Tuning an antibody against a nucleotidyltransferase family protein

The target is a nucleotidyltransferase family protein from Hyphomicrobiales, or possibly one domain of it: MRRDEVIARLKQAEPALRARGIRRAAVFGSVARGDNRPDSDIDILVEFEPGSEGSIYDYIRLKEYVASLFEGPVDVIDRDALKPHLRAPAARDTVYAF

The starting antibody Fv, with its heavy chain (HC) and light chain (LC) each numbered sequentially: VH: QVQLQESGPGLVAPSQSLSITCTVSGFSLTRYNVNWVRQPPGKGLEWLGMIKYDGSTIYNSALKSRLSISKDNSKSQVFLKMNSLHTDDTARYYCARRKNQGLAYWGQGTTLTVSS VL: DIVLTQSPASLSASVGETVTITCRASGNLFGFLAWYQQKQGKSPQLLVYSASNLEDGVPSRFSGSGSGTQYSLKINSLQPEDFGSYYCQHTEAFIITFGGGTKLEIK

Folding the sequences together gives this model.
């Protein structure tokens, strides 16, 4: 799946994602760089509104909802859960949909 | 070219079990999810469940206690099993795959008749 | 769970007429609604996804619209091959819900 297609899907879903407490969403990694293979996973970065997930089950359901926007293997990563040394590299390879 | 094809027993007695196979081609079961849908004669479409690329499953809550979906990635086959059949389970059974936000690829379906 | 209610349940129309089929949802679908055509004895065929996107190969006389809880499929200049049943469908976190269907018959 190409970067522009992933971005368009996230933009289309923006009202639904915001209603679920997601304030920003992006593609990153090989798809964002445009050097992905046909069998590459889709890497999605999200930022949650503070307090939007009330439990571990709510957190898992939000990540699963984001994954359900795509047809194949998707890795959904909470930006605030990134280790500090990974944040700058992730930012360089990140293309925000919103 | 994406294709799906269902095969099943055709006729089964009540209280027995159903097993239907969906054989796929043109895509890998390690990268795409597969859905099961049925349609009783003269009635609408009912989603039964799905199996994800990673092997996890999600079922229609009304049927969950009787359903099992599994797959063999190397054989490109998805299996639908249903226990404790009733005559109300008489339907055409489809497997289908998403494209974007819709089920763009459907098998021809296979008819199951549950009759004594 | 989301419930989809289609109207009308059946519809008779003449070739050349314009028809509209509606799908009402019990909750906000955020535009994640698809439309299918099913001809007698055949598998369903996707017409529209994401409320208004036409699937490849579908004639431009078909169009989808709507938002929130109200969605419509419009068929301009009805053709003989348009007979059959039409279904709306929503997906919520992998769970699929279909509407009850609308049967379109020629007068």
């Amino acid at each position: 799946m190409r970067r522009d297609e992933v971005i368009a899907r996230l933009k289309q879903a923006e009202p639904a994602l915001r209603a679920r407490g997601i304030r920003r969403a992006a593609v990153f990694g090989s798809v964002a760089r445009g050097d992905n293979r046909p069998d590459s996973d889709i890497d999605i970065l999200v930022e949650f509104e503070p307090g939007s997930e009330g439990s571990i089950y709510d957190y898992i359901r939000l990540k699963e909802y984001v994954a359900s926007l795509f047809e194949g293997p998707v890795d959904v990563i909470d930006r605030d859960a990134l280790k500090p040394h990974l944040r700058a590299p992730a930012a360089r390879d990140t293309v925000y949909a919103f | 070219q994406v294709q799906l094809q269902e095969s099943g027993p055709g006729l089964v007695a009540p209280s027995q079990s159903l097993s239907i196979t969906c054989t796929v081609s043109g895509f890998s079961l390690t990268r795409y999810n597969v859905n099961w849908v049925r349609q009783p004669p003269g009635k609408g479409l009912e989603w039964l469940g799905m199996i994800k690329y990673d092997g996890s499953t999600i079922y229609n809550s009304a049927l969950k206690s009787r359903l099992s979906i599994s797959k063999d990635n190397s054989k490109s086959q998805v299996f639908l099993k249903m226990n404790s059949l009733h005559t109300d389970d008489t339907a055409r059974y489809y497997c289908a795959r998403r494209k974007n936000q819709g089920l763009a690829y459907w098998g021809q379906g296979t008819t199951l008749t549950v009759s004594s | 769970d989301i419930v989809l209610t289609q109207s009308p349940a059946s519809l008779s129309a003449s070739v050349g007429e314009t028809v509209t089929i509606t799908c009402r949802a019990s909750g906000n679908l955020f535009g994640f609604l698809a439309w299918y055509q099913q001809k007698q004895g055949k598998s369903p065929q996707l017409l529209v996804y994401s409320a208004s996107n036409l699937e490849d190969g579908v004639p431009s006389r078909f169009s989808g619209s709507g938002s929130g809880t109200q969605y419509s499929l419009k068929i301009n200049s009805l053709q003989p091959e348009d007979f059959g049943s039409y279904y709306c469908q929503h997906t919520e976190a992998f769970i699929i819900t279909f509407g009850g269907g609308t049967k379109l018959e020629i007068k």

All structures and binding outcomes here were predicted by computer, and none was measured in an assay.

The first candidate changed LC phenylalanine 32 to leucine and LC serine 50 to asparagine. LC Phe32 had rested against the target's Gln12, Ala13 and Leu69, and LC Ser50 had hydrogen-bonded to Gln12. Compared with the starting design, the pair produced looser predicted binding. The asparagine kept the hydrogen bond, but the leucine only grazed target Tyr65, suggesting it was too small to replace the ring.

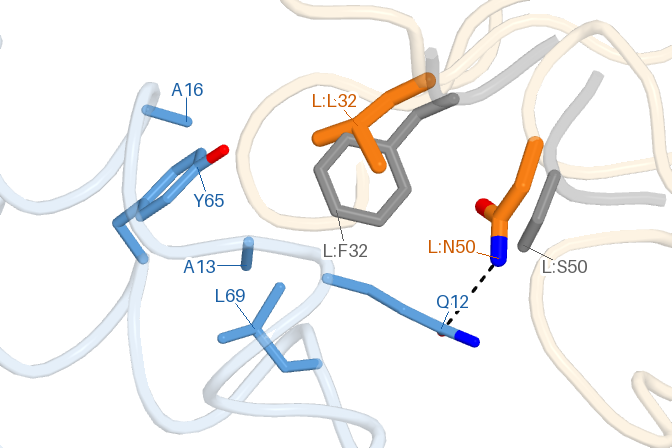
LC Phe32 to leucine and LC Ser50 to asparagine near target Gln12, Ala13 and Leu69, with old side chains gray, new ones orange and target residues blue. Only one of the repeated predictions is pictured each time, with dashes for its possible hydrogen bonds; the discussion ignores those that don't recur across predictions.

Next came HC arginine 98 to histidine, HC lysine 99 to tyrosine, HC asparagine 100 to glutamate and LC glycine 31 to leucine. HC Arg98 had formed a salt bridge with target Glu71 and a hydrogen bond to the Ser68 backbone, while HC Asn100 had bonded to Arg9 and Glu71. The other two made only glancing contact. The predicted affinity trailed that of the starting design. The glutamate paired with target Arg9, but both bonds to Glu71 disappeared, probably a poor trade.

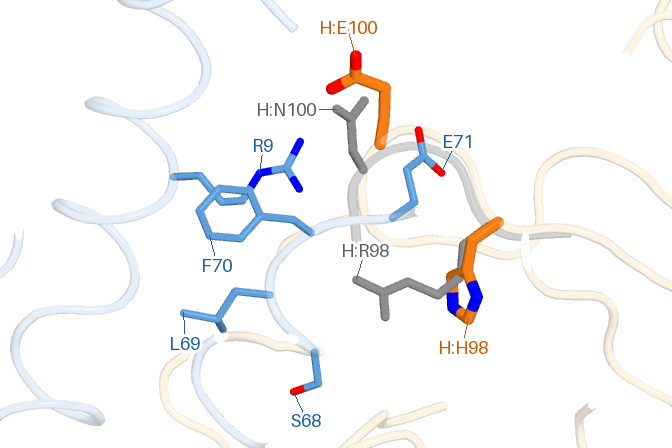
HC Arg98 to histidine and HC Asn100 to glutamate, with target Arg9, Ser68 and Glu71.

The third candidate combined HC tyrosine 53 to tryptophan, HC arginine 98 to serine, HC asparagine 100 to lysine and LC phenylalanine 30 to isoleucine. Besides the two polar residues just described, this replaced rings lying on target Gly72 and Pro73 (HC Tyr53) and on Pro15 and Ala16 (LC Phe30). Binding-wise, the variant was predicted to be severely impaired. It could not be placed reliably on the target, so no contacts explain the result.

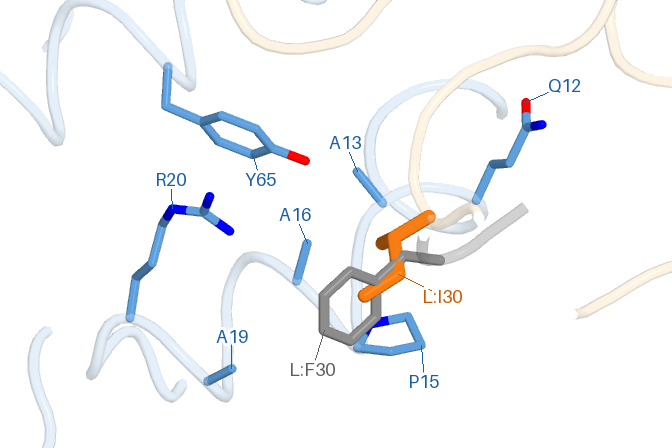
LC Phe30 to isoleucine, with target Pro15, Ala16 and Ala19.

HC glutamine 101 to arginine was then paired with LC serine 50 to aspartate. The glutamine had leaned on target Arg9 and bonded to the Leu69 backbone, while the serine had bonded to Gln12. Predicted affinity stayed about the same. The aspartate held on to target Gln12, and the arginine made a backbone hydrogen bond to Glu71. Its positive charge also sat near target Arg9, which may have offset any gain.

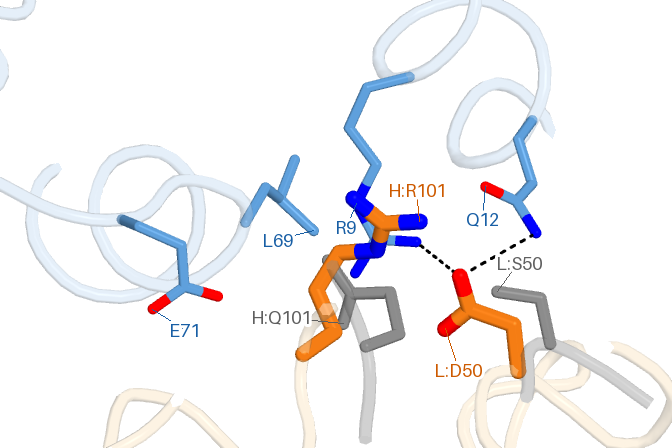
HC Gln101 to arginine and LC Ser50 to aspartate, with target Arg9, Gln12 and Glu71.

Another candidate took HC glutamine 101 to leucine, at the same spot by target Arg9 and Leu69, and HC asparagine 33 to histidine, where the asparagine had just brushed Glu71. Modelled binding strength seemed higher than for the starting design, and this became the current lead. The histidine lightly touched target Phe70, Glu71 and Gly72. The leucine made the same backbone bond to Glu71 that arginine had, but nestled against Leu69 as well as Arg9. That uncharged, hydrophobic fit plausibly helped, although the histidine may share the credit.

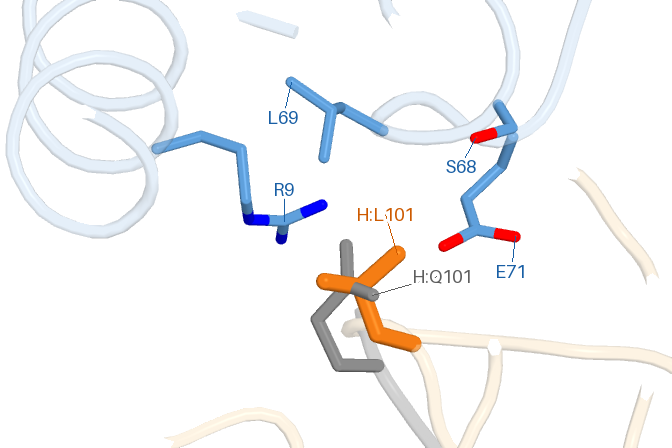
HC Gln101 to leucine, with target Arg9, Leu69 and Glu71.

Four mutations followed: HC arginine 31 to lysine, HC histidine 33 to glycine, HC tyrosine 53 to phenylalanine and LC phenylalanine 94 to serine. HC Arg31 had bonded to the target loop from Asp39 to Asp41, the two HC rings had sat by Gly72, and LC Phe94 had covered Glu64 and Ser68. The set was evaluated against the current lead, and the computed call was unfavorable. The phenylalanine packed as the tyrosine had, but the lysine lost the Asp41 salt bridge, and the glycine and serine touched little or nothing. HC Lys52 also let go of target Glu64, and two backbone bonds to Glu71 vanished, so the cost was probably spread widely.

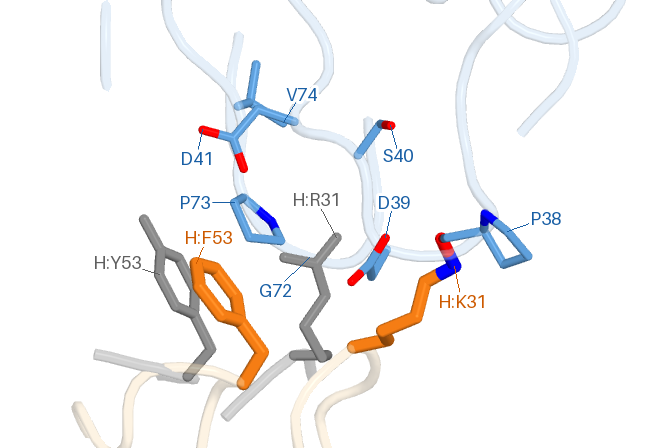
HC Arg31 to lysine and HC Tyr53 to phenylalanine, with target Asp39, Asp41, Gly72 and Pro73.

The seventh candidate changed LC phenylalanine 30 to tryptophan and LC phenylalanine 94 to lysine. The first ring had lain on target Pro15, Ala16 and Ala19, the second on Glu64 and Ser68. Together the mutations produced much looser predicted binding than the current lead. The tryptophan covered the same patch. The new lysine formed a salt bridge with target Glu64, but HC Lys52 lost its own, and HC Arg98 and HC Asn100 each dropped a hydrogen bond. The two lysines may have competed for one partner.

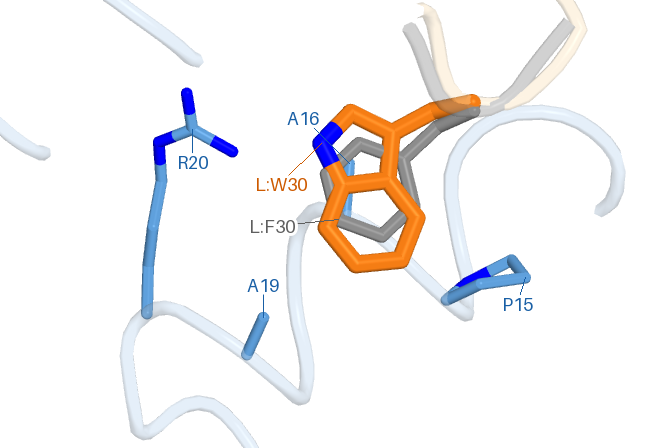
LC Phe30 to tryptophan, with target Pro15, Ala16 and Ala19.

HC asparagine 100 to arginine came next, with LC serine 50 to leucine. The asparagine had bonded to target Arg9 and Glu71, while the serine by now only skimmed Gln12. The computed affinity fell short of the current lead's. The arginine reached target Glu5 and kept the backbone bond to Glu71, but gave up Arg9, and the leucine made little contact. A neutral hydrogen-bonding side chain may suit the neighborhood of Arg9 better than another positive charge.

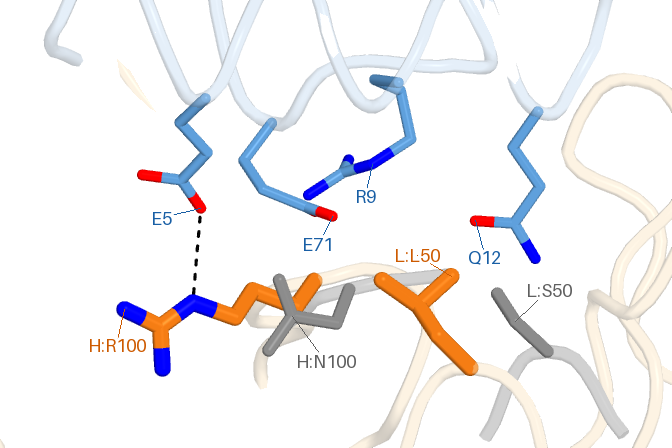
HC Asn100 to arginine and LC Ser50 to leucine, with target Glu5, Arg9, Gln12 and Glu71.

The ninth candidate changed LC phenylalanine 30 to tyrosine, over the target's Pro15 patch, and LC phenylalanine 94 to histidine, over Glu64 and Ser68. Binding-wise, it was predicted to be essentially unchanged, and the current lead stayed. The tyrosine still lay on target Pro15 and Ala16, while the histidine kept its predecessor's packing and added a hydrogen bond to Glu64. Both sites apparently tolerated a more polar ring of similar size.

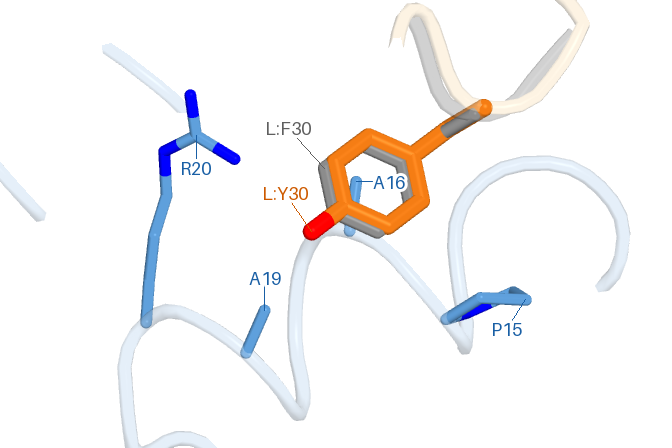
LC Phe30 to tyrosine, with target Pro15, Ala16 and Ala19.

HC tyrosine 32 to phenylalanine was then tried with LC alanine 93 to lysine. These residues had pressed on target Glu71 and Tyr65, respectively. Predicted affinity went down. Both replacements kept those partners, so the contacts do not explain the drop. One possibility is that the lysine was unwelcome near the target's Arg20 and Arg61.

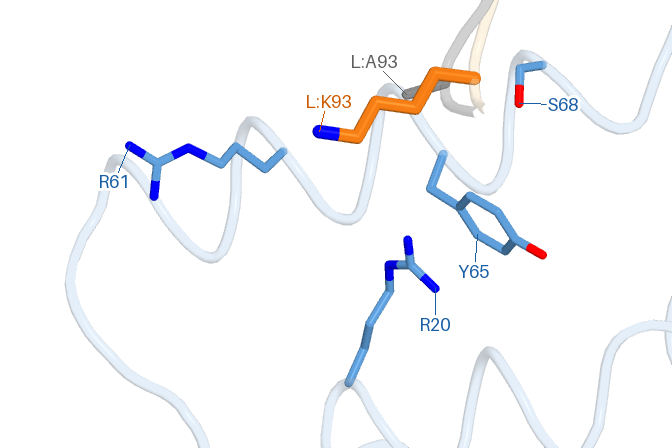
LC Ala93 to lysine, with target Arg20, Arg61 and Tyr65.

The next candidate carried HC arginine 31 to isoleucine, HC lysine 52 to serine and HC tyrosine 53 to glutamate. The originals had supplied salt bridges to target Asp41 and Glu64 and a ring over Gly72 and Pro73. Modelled binding strength seemed lower than for the current lead. The isoleucine touched target Pro38 and Asp39, the serine had no lasting partner, and the glutamate retained only Pro73. Two backbone bonds to Glu71 went too. Removing two positive charges and adding a negative one likely suited this acidic surface poorly.

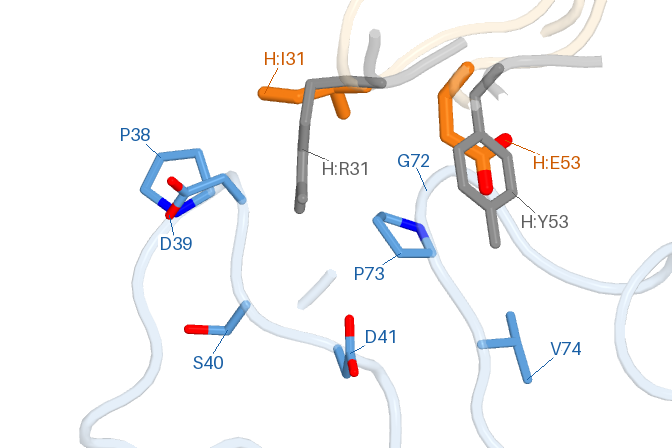
HC Arg31 to isoleucine and HC Tyr53 to glutamate, with target Pro38, Asp39, Asp41 and Pro73.

The twelfth candidate joined HC tyrosine 53 to phenylalanine, HC arginine 98 to tyrosine, HC leucine 101 to valine and LC phenylalanine 30 to arginine. In that order, the old residues had engaged target Gly72 and Pro73; Ser68, Phe70 and Glu71; Arg9, Leu69 and Glu71; and the Pro15 patch. The computed verdict on the combination was strongly unfavorable. No trustworthy bound arrangement emerged, leaving the responsible mutations unknown.

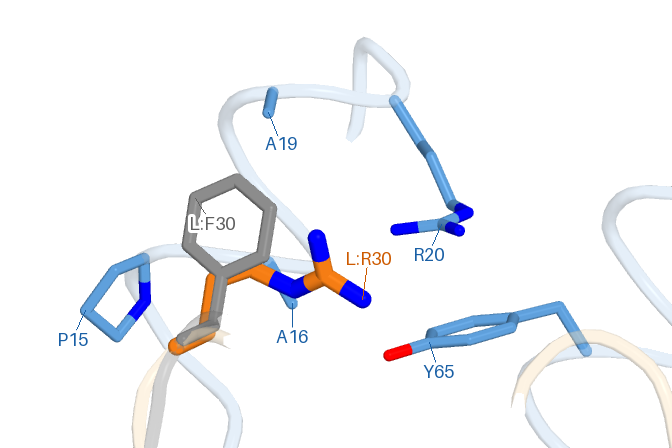
LC Phe30 to arginine, laid onto the earlier design's pose, with target Pro15, Ala16 and Arg20.

Then came HC tyrosine 32 to arginine, HC arginine 98 to leucine and HC glycine 102 to alanine. The first two had both pressed on target Glu71, with HC Arg98 adding its salt bridge and two bonds to the target backbone. The glycine had no steady partner. The trio produced tighter predicted binding and became the current lead. Both new side chains at HC 32 and 98 packed against target Glu71, the alanine stayed clear, and LC Phe30 and LC Gly31 gained backbone bonds to Gln12. The contacts only partly explain the gain, though HC Arg32 may have helped by keeping a positive charge near Glu71.

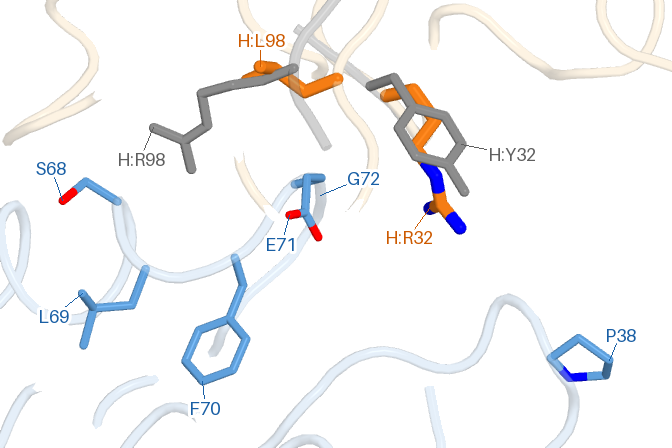
HC Arg98 to leucine and HC Tyr32 to arginine, with target Ser68, Phe70 and Glu71.

On that background, the next candidate changed HC lysine 52 to arginine, HC leucine 98 back to arginine, LC phenylalanine 30 to methionine and LC threonine 91 to serine. The lysine had paired with target Glu64, the leucine had touched Glu71, the phenylalanine had met Gln12, Pro15 and Ala16, and the threonine had no regular contact. The predicted affinity exceeded that of the current lead, which this candidate replaced. HC Arg52 kept the Glu64 salt bridge, HC Arg98 recovered its polar bonds, and the flexible methionine added target Ala13. The serine remained out of contact, while LC Glu92 traded target Arg20 for Tyr65. The restored arginine and wider packing are plausible contributors, but neither was tested alone.

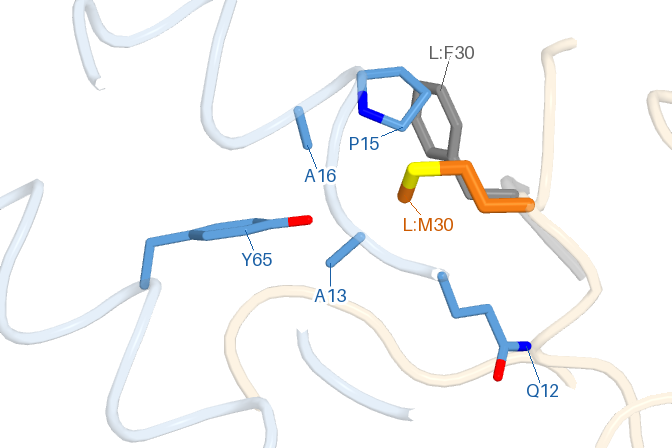
LC Phe30 to methionine, with target Gln12, Ala13, Pro15 and Ala16.

The fifteenth candidate made the mutations HC arginine 31 to lysine, HC asparagine 100 to arginine, HC leucine 101 to phenylalanine and LC glutamate 92 to aspartate. HC Arg31 had held target Asp39 and Asp41, HC Asn100 and HC Leu101 had shared Arg9 and Glu71, and LC Glu92 had bonded to Tyr65. Binding-wise, the prediction was for a badly impaired variant. Its position on the target was too uncertain to read contacts from, though the lysine and arginine had each appeared in a setback before.

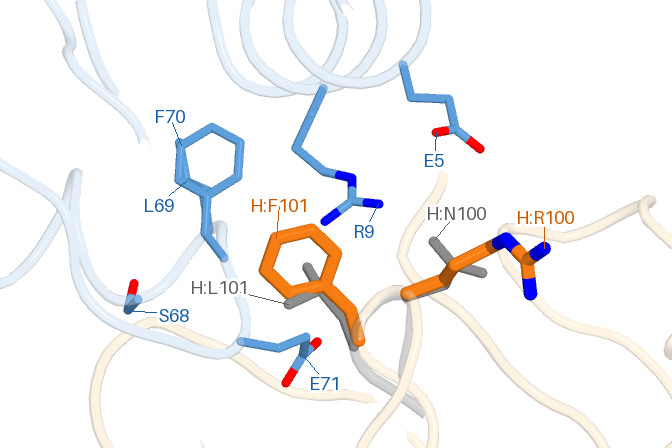
HC Leu101 to phenylalanine and HC Asn100 to arginine, laid onto the earlier design's pose, with target Arg9, Leu69 and Glu71.

HC arginine 98 to threonine, HC lysine 99 to arginine and LC phenylalanine 32 to leucine were tried next. HC Arg98 had gripped target Ser68, Phe70 and Glu71, HC Lys99 had grazed Glu71, and LC Phe32 had spanned Arg9, Gln12, Ala13 and Leu69. Predicted affinity dropped below the current lead's. The threonine merely packed on Glu71, the new arginine added nothing, and the leucine reached only Gln12. Neighboring LC residues lost contacts too. Since an earlier lead had managed without HC Arg98, the missing ring was a likely part of the problem.

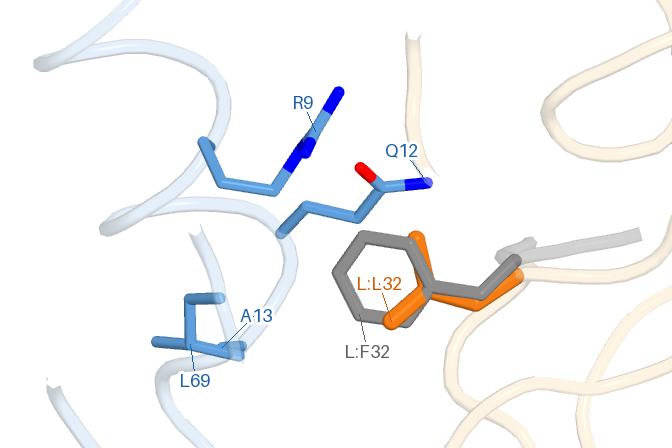
LC Phe32 to leucine, with target Arg9, Gln12, Ala13 and Leu69.

Another candidate changed HC leucine 101 to proline and LC phenylalanine 32 to proline. Both originals had touched target Arg9 and Leu69, with the leucine also bonding to Glu71 through its backbone. Modelled binding strength seemed far lower than for the current lead. Each proline retained only Arg9, and the LC backbone bonds to target Gln12 disappeared, although HC His33 gained bonds to Glu71. Proline is short and has no backbone NH to donate, which could explain the lost packing and the broken bond at HC 101.

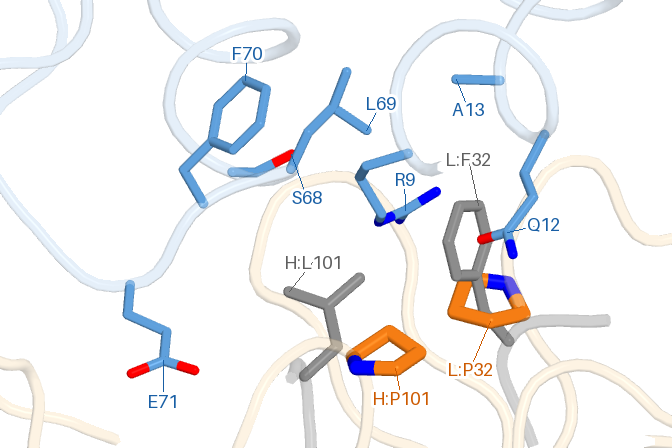
HC Leu101 to proline and LC Phe32 to proline, with target Arg9, Gln12, Leu69 and Glu71.

The eighteenth candidate paired HC tyrosine 53 to glycine with LC phenylalanine 32 to histidine. The tyrosine had covered target Gly72 and Pro73, and the phenylalanine had bridged the helices bearing Gln12 and Leu69. On evaluation, the predicted effect was heavily unfavorable. The glycine made no lasting contact, the histidine touched only Gln12, and LC Met30 lost part of its hold. Thinning out the packing on both chains at once was probably the cause.

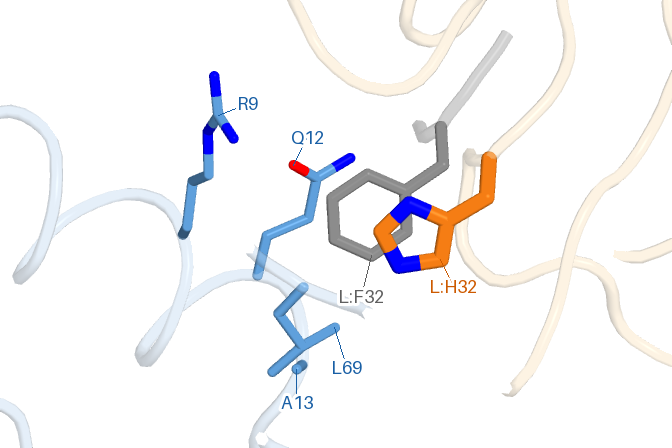
LC Phe32 to histidine, with target Arg9, Gln12, Ala13 and Leu69.

The best design overall was the fourteenth candidate, with a confidently modelled interface and far better predicted binding than the start. It carried HC Arg32, His33, Arg52, Leu101 and Ala102, plus LC Met30 and Ser91, with HC Arg98 restored.

Its sequence: VH: QVQLQESGPGLVAPSQSLSITCTVSGFSLTRRHVNWVRQPPGKGLEWLGMIRYDGSTIYNSALKSRLSISKDNSKSQVFLKMNSLHTDDTARYYCARRKNLALAYWGQGTTLTVSS VL: DIVLTQSPASLSASVGETVTITCRASGNLMGFLAWYQQKQGKSPQLLVYSASNLEDGVPSRFSGSGSGTQYSLKINSLQPEDFGSYYCQHSEAFIITFGGGTKLEIK

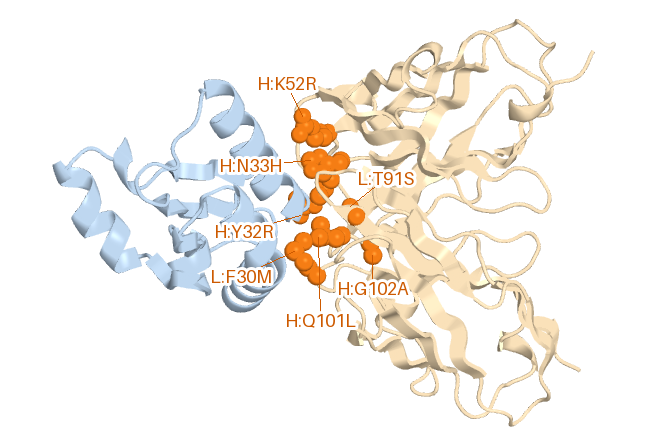
The final complex, with the target pale blue, the binder pale orange and side chains that differ from the start as orange spheres.

Because mutations always came in groups, the lessons are inferences. On the target's acidic side, the predictions favor positive charge: arginine at HC 31 for Asp41, arginine or lysine at HC 52 for Glu64, and arginines at HC 32 and 98 around Glu71, although leucine served at HC 98 alongside HC Arg32. Beside target Arg9 they favor neutral residues, with asparagine at HC 100 for hydrogen bonding and leucine at HC 101 to reach Leu69.

Elsewhere the predictions favor close packing: phenylalanine at LC 32 across target Gln12, Ala13 and Leu69, tyrosine at HC 53 over Gly72 and Pro73, methionine or a modest ring at LC 30 over Pro15 and Ala16, and phenylalanine or histidine at LC 94 by Ser68. They argue against shrinking the rings at LC 32 and HC 53, placing charge at HC 100 or lysine at LC 93 or 94, and using prolines that sacrifice packing or backbone hydrogen bonds.